# Reshaping an antibody interface with phosphoribosyl-ATP pyrophosphatase

The target was phosphoribosyl-ATP pyrophosphatase from Metallosphaera sedula, an enzyme of histidine biosynthesis. The site was mostly helical, combining a hydrophobic patch, an arginine beside a short loop, and a cluster of acidic side chains.

Target sequence: MTDVLEELSGIIAQRLREMPEGSYTASLAKKGKGYVARKVGEEAVEVVVASLSEGRERVVSETADLIYHLLVLLAMEGISLDEVRDELRRRMK

Starting antibody Fv: VH: EVQLVESGGGLVQPGGSLRLSCAASGFTFSFYWMNWVRQAPGKGLEWVGQIKSKADGYTTHYAESVKGRFTISRDDSKNSLYLQMNSLKTEDTAVYYCAREGHHFDDLIVYWGQGTTVTVSS VL: DIVMTQTPLSLSVTPGQPASISCKSSQSLAHKFHGNALNWVLQKPGQSPQRLIYEGSKRASGVPDRFSGSGSGTDFTLKISRVEAEDVGVYYCMQLLSLLTFGQGTKLEIK

Predicted starting complex, target first:
């Protein structure tokens, strides 16, 4: 089965190339890397808030939002998900 | 450049069966959830059912009016969506549309095919 | 399922006059990234549905600016500031927050 993060990264890359109407990913790119980096920080804070004061469903939801914006940021930097996987695997030795 | 082309419609008697197809192009078909939507003559749009993507295990959902009679399937290698209709009733007479749902993390856009007509009558 | 309720079900409008269509959902359609998960589509006679408004309020490409969408949460409105002959057809609201569901449709006719 295709990993959902790989599928998501592929879709993000396509949206950044094509910049289609109605695309949230394309709108993030138009606002620029600084904006996306701030979104990553915001979603990270939401994960913390959810963990400390909201509940499991919110933690899952906010973590998914964080992962998505991280993948957008990585794509805008030209960094593949595999580069991140390789670094994590190196640390698991 | 997203294109959806339905086929397989026709005249069938009550209690009969019919299989509709939808040929997709212009996008990576295996990544998308696909829907069937129908419209009876002079009536509104009615959602028929959905099949999810490969990553979601091809899970299906159906409107109550068609559960047990209709089966949605797909063949990602052929970029094709299917609707198997069994035990057809006159109220199933409609134009059937294939529809591609966007990824909700990114867009809320539905692309429609041109439709294929199913007539169920004696 | 999210139930979509449209009013009116039929409109007869003199060309050049405004039209307004209401759509109410049984649950909030608010979306974290897209505002609201509500589309308006037009089905002209003999045609498949075509997109007019997405996210409750944004015009799709090629849609004239006489069309506007407003509302949020559970209450949405489509307005046509000056109806033209080519606007004839059936207007549907539809939600995309979960399994697709549609309003009953509003048939727009010219007097």
């Amino acid at each position: 089965m295709t990993d959902v993060l790989e599928e998501l990264s592929g879709i993000i890359a396509q949206r950044l190339r094509e910049m289609p109407e109605g695309s949230y990913t394309a709108s993030l790119a138009k606002k620029g890397k600084g904006y996306v980096a701030r979104k990553v920080g915001e979603e990270a804070v939401e994960v913390v808030v959810a963990s400390l004061s909201e509940g499991r469903e919110r933690v899952v939801s906010e973590t998914a939002d964080l992962i998505y914006h991280l993948l957008v940021l990585l794509a805008m930097e030209g960094i593949s998900l595999d580069e991140v996987r390789d670094e994590l695997r190196r640390r698991m030795k | 450049e997203v294109q959806l082309v339905e086929s397989g419609g026709g005249l069938v008697q009550p209690g009969g069966s019919l299989r509709l197809s939808c040929a997709a192009s212009g996008f990576t078909f295996s990544f998308y959830w696909m829907n069937w939507v129908r419209q009876a003559p002079g009536k509104g749009l009615e959602w028929v059912g959905q099949i999810k993507s490969k990553a979601d295990g091809y899970t299906t959902h159906y409107a109550e009016s068609v559960k047990g009679r209709f089966t949605i399937s797909r063949d990602d290698s052929k970029n094709s969506l299917y609707l198997q209709m069994n035990s057809l009733k006159t109220e199933d007479t409609a134009v059937y549309y294939c529809a591609r749902e966007g990824h909700h993390f990114d867009d809320l856009i539905v692309y429609w095919g041109q439709g294929t007509t199913v007539t169920v009558s004696s | 399922d999210i139930v979509m309720t449209q009013t009116p079900l039929s409109l007869s409008v003199t060309p050049g006059q405004p039209a307004s269509i209401s759509c109410k959902s049984s649950q909030s359609l608010a979306h974290k990234f897209h505002g609201n998960a509500l589309n308006w589509v037009l089905q002209k006679p003999g045609q498949s549905p075509q997109r007019l408004i997405y996210e409750g309020s944004k015009r799709a490409s090629g849609v004239p600016d006489r069309f506007s969408g407003s509302g949020s949460g559970t209450d949405f409105t489509l307005k046509i500031s000056r109806v033209e002959a080519e606007d004839v057809g059936v207007y549907y609201c539809m939600q995309l927050l979960s399994l697709l569901t549609f309003g009953q449709g509003t048939k727009l006719e010219i007097k």

Residues are numbered sequentially along each chain. All structures and binding effects described here came from computation rather than measurement.

At the start, heavy CDR-H3 reached the target's hydrophobic patch at L8, I11 and Y68, along with R15 and the stretch from S23 to T25. Heavy CDR-H1 lay along the target's first helix, while light CDR-L1 faced its acidic E43, E62 and D65. Each design was made from, and compared with, the best one so far, called the baseline.

## Aromatic residues in CDR-L1 and CDR-H1

Light F33L, in CDR-L1, was predicted to be neutral. Phenylalanine had rested against target Y24, D65 and H69, whereas the smaller leucine reached only Y24. The lost contacts apparently contributed little, and the baseline stayed as it was.

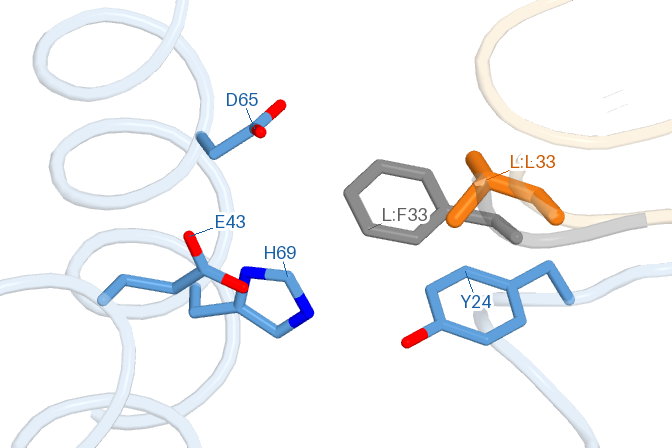
Light F33L is shown with target Y24, E43, D65 and H69, with the old side chain in gray, the new one in orange and target residues in blue. Each close-up shows one of several predicted models, with close polar atoms joined by dashes; only those that persist from model to model count as bonds in the text.

With heavy W33Y, in CDR-H1, computed binding went up. Neither tryptophan nor the smaller tyrosine touched the target consistently, so the contacts did not explain the gain. Heavy Y33 was carried forward into the new baseline.

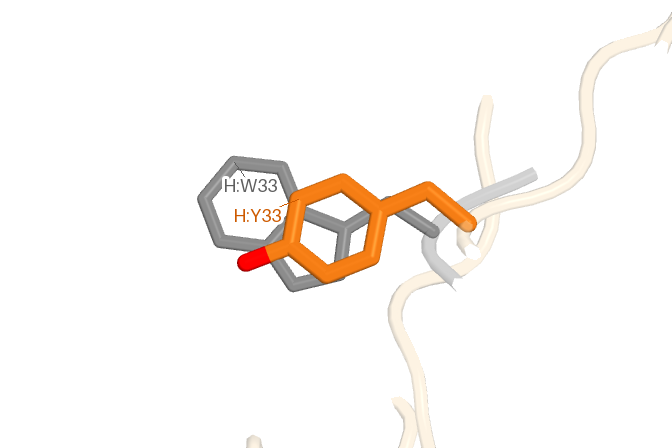
Heavy W33Y is shown, with no target residue near enough to draw.

## Charged contacts in CDR-H3 and CDR-L1

Heavy D106V, in CDR-H3, was predicted to be strongly deleterious. The aspartate had formed a salt bridge with target R15 and hydrogen bonds with S23, T25 and the backbone of Y24 and T25. The mutant could not be placed reliably on the target. Valine has neither a charge nor a side chain that accepts hydrogen bonds, so loss of this polar network was the likely cause.

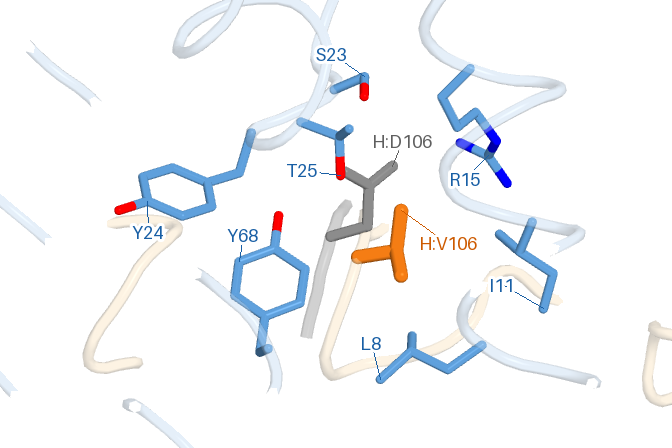
Heavy D106V is shown among target R15, S23, Y24, T25 and their neighbours.

The next design paired heavy H103F in CDR-H3 with light K32E in CDR-L1, and computed binding fell sharply. Heavy H103 had leaned on target I11, and light K32 had made salt bridges with target E43, E62 and D65. No dependable model of the new complex emerged. A glutamate facing these acids would plausibly be repelled, although its effect could not be separated from that of the phenylalanine.

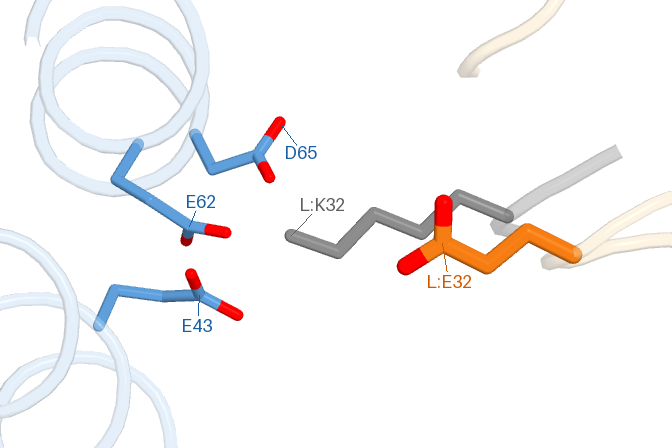
Light K32E is shown with target E43, E62 and D65.

Combining heavy T28I with heavy D106R also sent computed binding far down. Heavy T28, in CDR-H1, had only grazed target Q14, while heavy D106 had sat at the centre of the polar network. The new binding arrangement was uncertain. An arginine facing target R15 would replace attraction with repulsion, and the valine result made position 106 the likelier culprit. The baseline still carried only heavy W33Y.

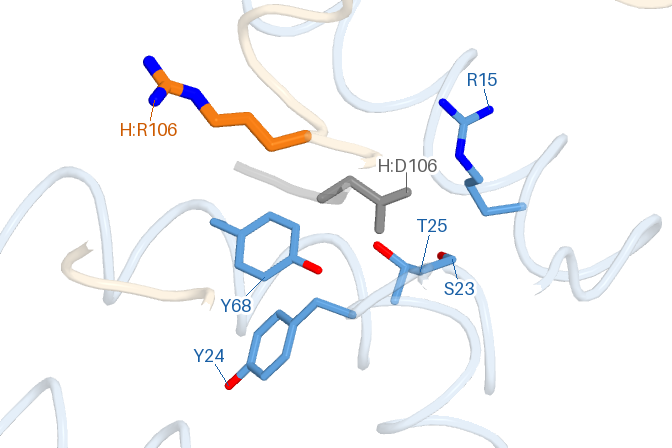
Heavy D106R is laid onto the earlier design's pose beside target R15, S23, Y24, T25 and Y68.

## CDR-H1 along the first helix

Heavy F31W left computed binding about level. In the baseline, phenylalanine covered target E7, G10 and I11, and the larger tryptophan extended that coverage to Q14. There was evidently room for a bigger ring, but touching more surface brought no clear advantage, and the design was not adopted.

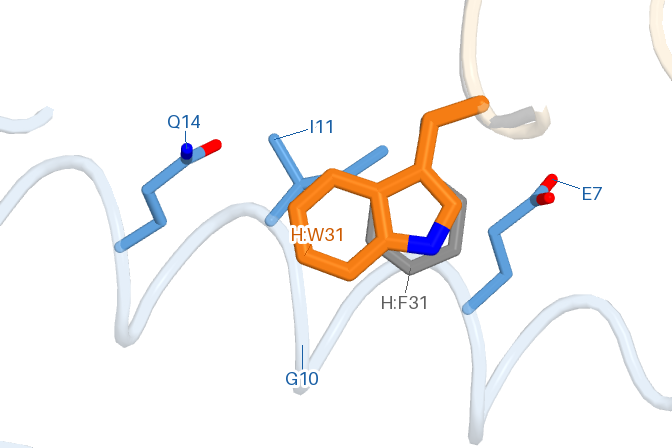
Heavy F31W is shown against target E7, G10, I11 and Q14.

Heavy F31W together with light F33R was likewise predicted to be neutral. The tryptophan again reached target Q14. The arginine stayed against target Y24, lost H69 and formed a salt bridge with D65. Elsewhere, heavy H103 gained a hydrogen bond to target E7, and heavy I109 settled against target G22. New polar contacts must repay the cost of shedding water, which may be why these yielded no net gain. The baseline was unchanged.

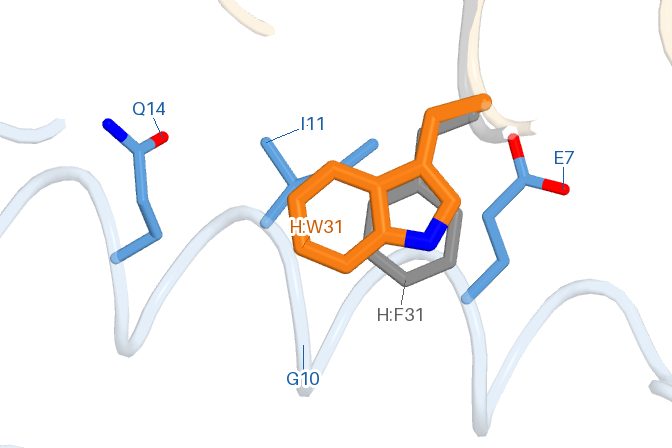
Heavy F31W, from the paired design, is shown with target E7, G10, I11 and Q14.

## CDR-H3 at the hydrophobic patch and target R15

A design combining heavy F105G, D107N and I109P with light F33W was predicted to be highly deleterious. Heavy F105 had nestled among target L8, I11 and Y68, heavy D107 had paired with target R15, and heavy I109 had brushed target E21. Light F33 had lain against target Y24, D65 and H69.

The mutations removed a ring and a charge from CDR-H3, altered its backbone flexibility and enlarged a light-chain side chain. With so many changes and no trustworthy bound structure, no single mutation could be blamed.

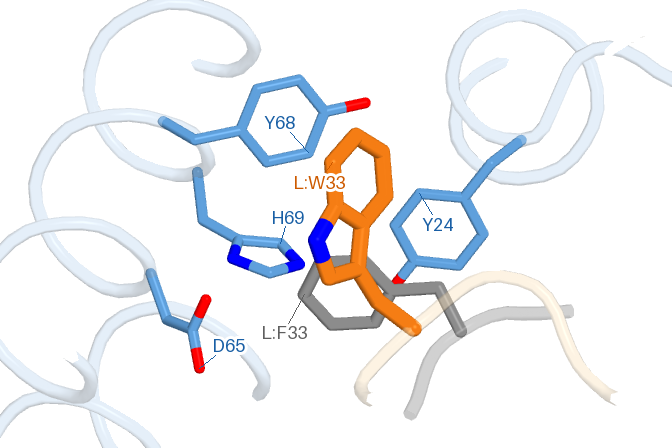
Light F33W is laid onto the earlier design's pose near target Y24, D65, Y68 and H69.

On its own, heavy D107E lowered computed binding and was set aside. Glutamate kept the salt bridge that aspartate had made with target R15, so the contacts offered no explanation. Even a mutation that preserves charge and adds just one methylene group can carry a predicted cost.

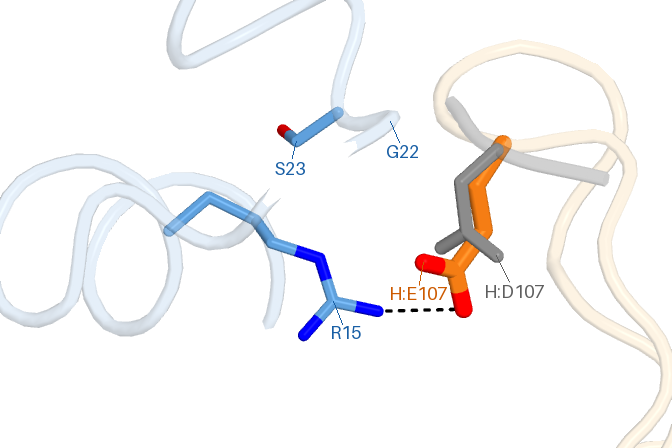
Heavy D107E is shown with target R15, G22 and S23.

Computed binding dropped steeply with heavy F105N. A small polar amide replaced the ring that had sat against target L8, I11 and Y68, and the antibody no longer had a well-defined position on the target. This single mutation suggested that the patch needed a large hydrophobic partner, consistent with the earlier design containing glycine here. The baseline kept its phenylalanine.

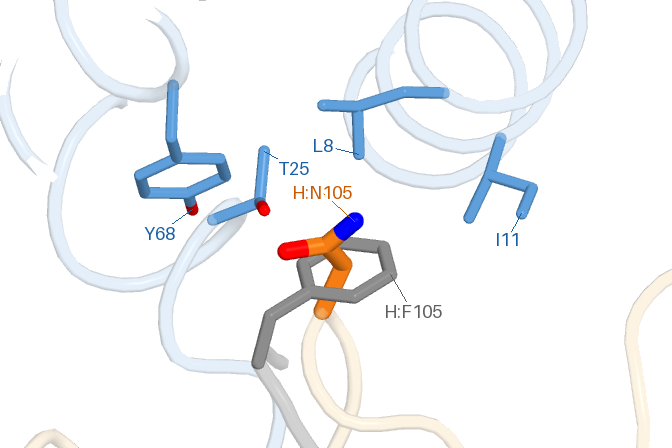
Heavy F105N is laid onto the earlier design's pose among target L8, I11, T25 and Y68.

## The heavy-chain loops around the first helix

Heavy F31W, A55V, H103I and D107E, made together, were predicted to be beneficial. In CDR-H2, alanine 55 had only skimmed target T2 and E7, whereas the bulkier valine packed against V4 and E7. Heavy I103 kept the contact with target I11, now through a wholly nonpolar side chain. Heavy W31 added target Q14, and heavy E107 retained the salt bridge to target R15. Heavy R100 also no longer lay close to that arginine, possibly easing repulsion.

All four mutations entered the baseline. Since F31W alone had been neutral and D107E alone deleterious, the gain may have come from A55V, H103I or an interplay among the changes. A mutation carried forward in a group is not necessarily helpful itself.

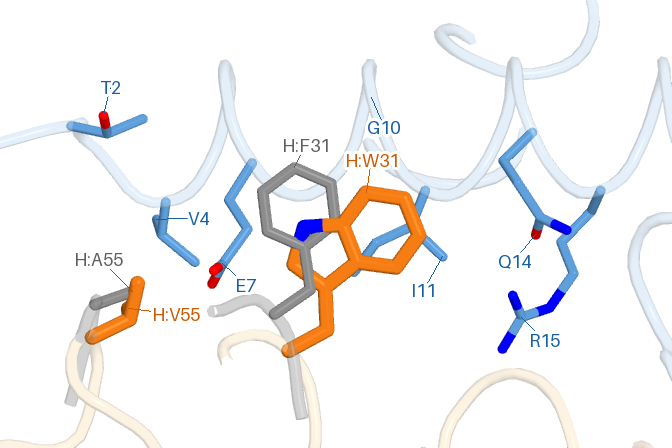
Heavy F31W and A55V are shown along target T2, V4, E7, G10, I11, Q14 and R15.

## CDR-H3 and the surrounding loops

Heavy D106G with heavy E107R produced a large fall in computed binding. Both acidic residues had formed salt bridges with target R15, and the aspartate had also hydrogen-bonded to target S23, Y24 and T25. The mutant complex could not be modelled with confidence. Removing both negative charges and adding a positive one probably left the loop poorly matched to R15, and neither mutation was kept.

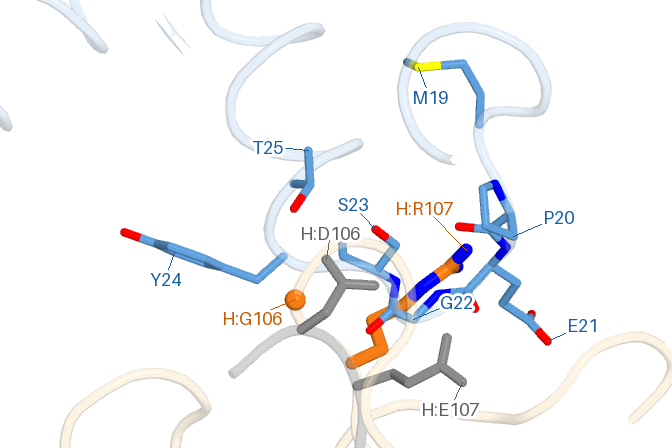
Heavy D106G and E107R are laid onto the earlier design's pose beside target M19 through T25.

The pairing of heavy I103V and light F33P was predicted to be severely deleterious. Valine still touched target I11, as isoleucine had. The proline kept target Y24 but exchanged D65 and H69 for Y68. Next door, light K32 lost its salt bridge to target E43 and came near the positively charged target R58, while light Y54 lost contact with target E21.

Leucine and arginine had been tolerated at light position 33, so proline's constrained backbone may have disturbed CDR-L1. A contribution from the valine could not be excluded. The baseline stood.

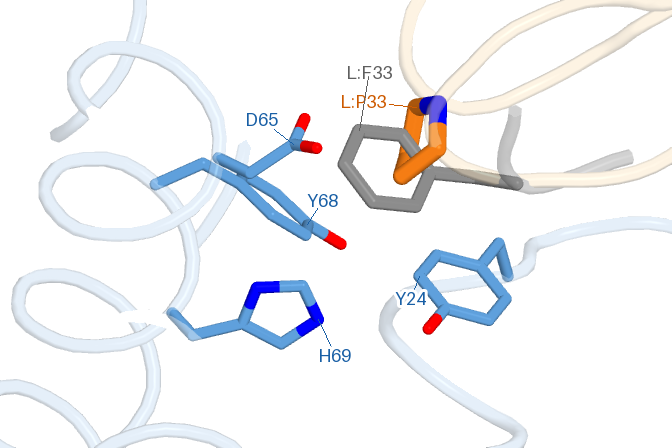
Light F33P is shown with target Y24, D65, Y68 and H69, with the old binder laid onto the new pose.

Heavy H104Q made little difference to computed binding and was not retained. Neither side chain at this CDR-H3 position made lasting contact with the target. Neighbouring heavy F105 lost its packing against target L8 and I11 without an evident penalty, a caution against explaining the importance of that ring by those contacts alone.

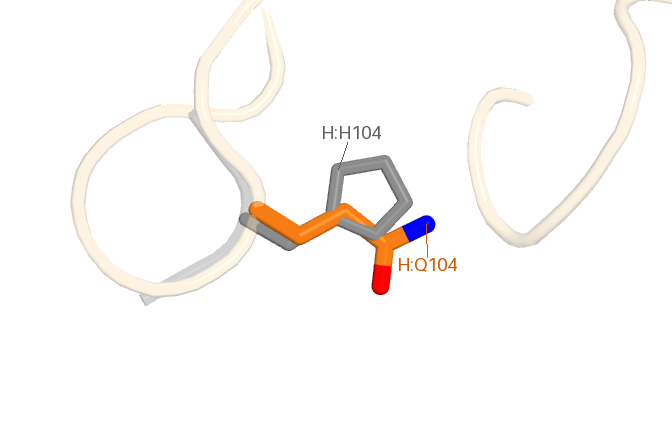
Heavy H104Q is shown, with no target residue within drawing distance.

When heavy D56N was combined with heavy I103P, computed binding went up, and both joined the baseline. Position 56, in CDR-H2, had no persistent target contact before or after, and proline preserved the contact with target I11. Elsewhere, heavy W31 gained a hydrogen bond to target E7, and heavy V55 came to rest against target T2. Proline may have steadied CDR-H3, or removing a negative charge may have suited the acidic start of the target's helix, but neither mutation was tested alone.

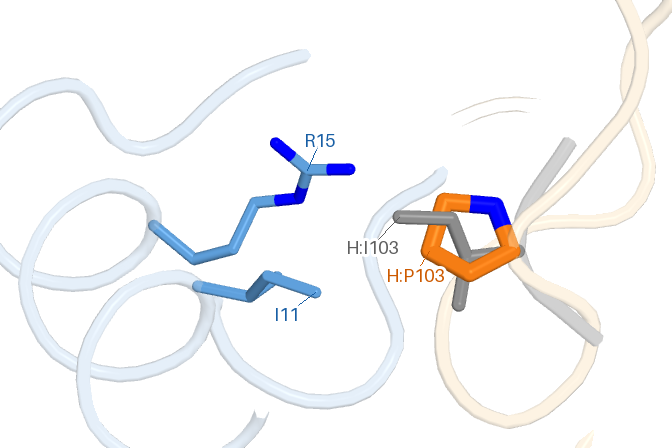
Heavy I103P is shown with target I11 and R15.

## The interface as a whole

That last design was the best overall, with predicted binding far above the start and a moderately confident modelled interface. It carried heavy F31W, W33Y, A55V, D56N, H103P and D107E, with the light chain unchanged.

Final sequence: VH: EVQLVESGGGLVQPGGSLRLSCAASGFTFSWYYMNWVRQAPGKGLEWVGQIKSKVNGYTTHYAESVKGRFTISRDDSKNSLYLQMNSLKTEDTAVYYCAREGPHFDELIVYWGQGTTVTVSS VL: DIVMTQTPLSLSVTPGQPASISCKSSQSLAHKFHGNALNWVLQKPGQSPQRLIYEGSKRASGVPDRFSGSGSGTDFTLKISRVEAEDVGVYYCMQLLSLLTFGQGTKLEIK

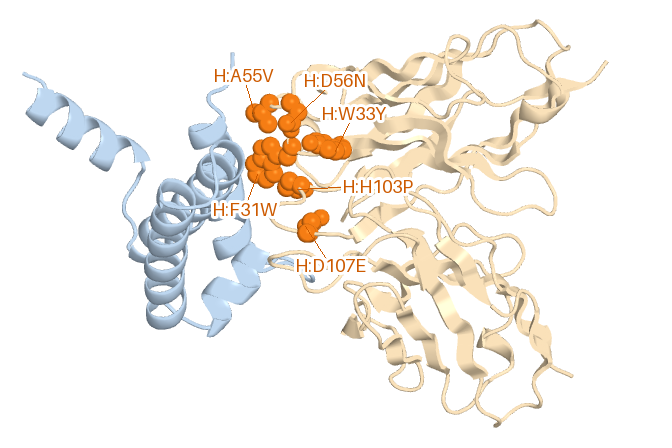
The final complex is shown with the target in pale blue, the binder in pale orange and the side chains that differ from the start as orange spheres.

Above all, the predictions favored keeping a large hydrophobic ring at heavy 105, facing target L8, I11 and Y68, and an aspartate at heavy 106, engaging target R15 and S23 through T25. They also supported an acid at heavy 107 and a lysine at light 32 opposite the target's acidic cluster, although those charges were removed only in combination with other mutations.

Around this core, the predictions favored tyrosine at heavy 33. As parts of combinations, they favored valine at heavy 55, asparagine at heavy 56 and isoleucine or proline at heavy 103 against target I11. Heavy 31 accepted either phenylalanine or tryptophan, and light 33 tolerated leucine or arginine. The changes to avoid, on this computed evidence, were a small or polar residue at heavy 105, loss of the aspartate at heavy 106 and, less certainly, positive charge facing target R15, negative charge at light 32 and proline at light 33.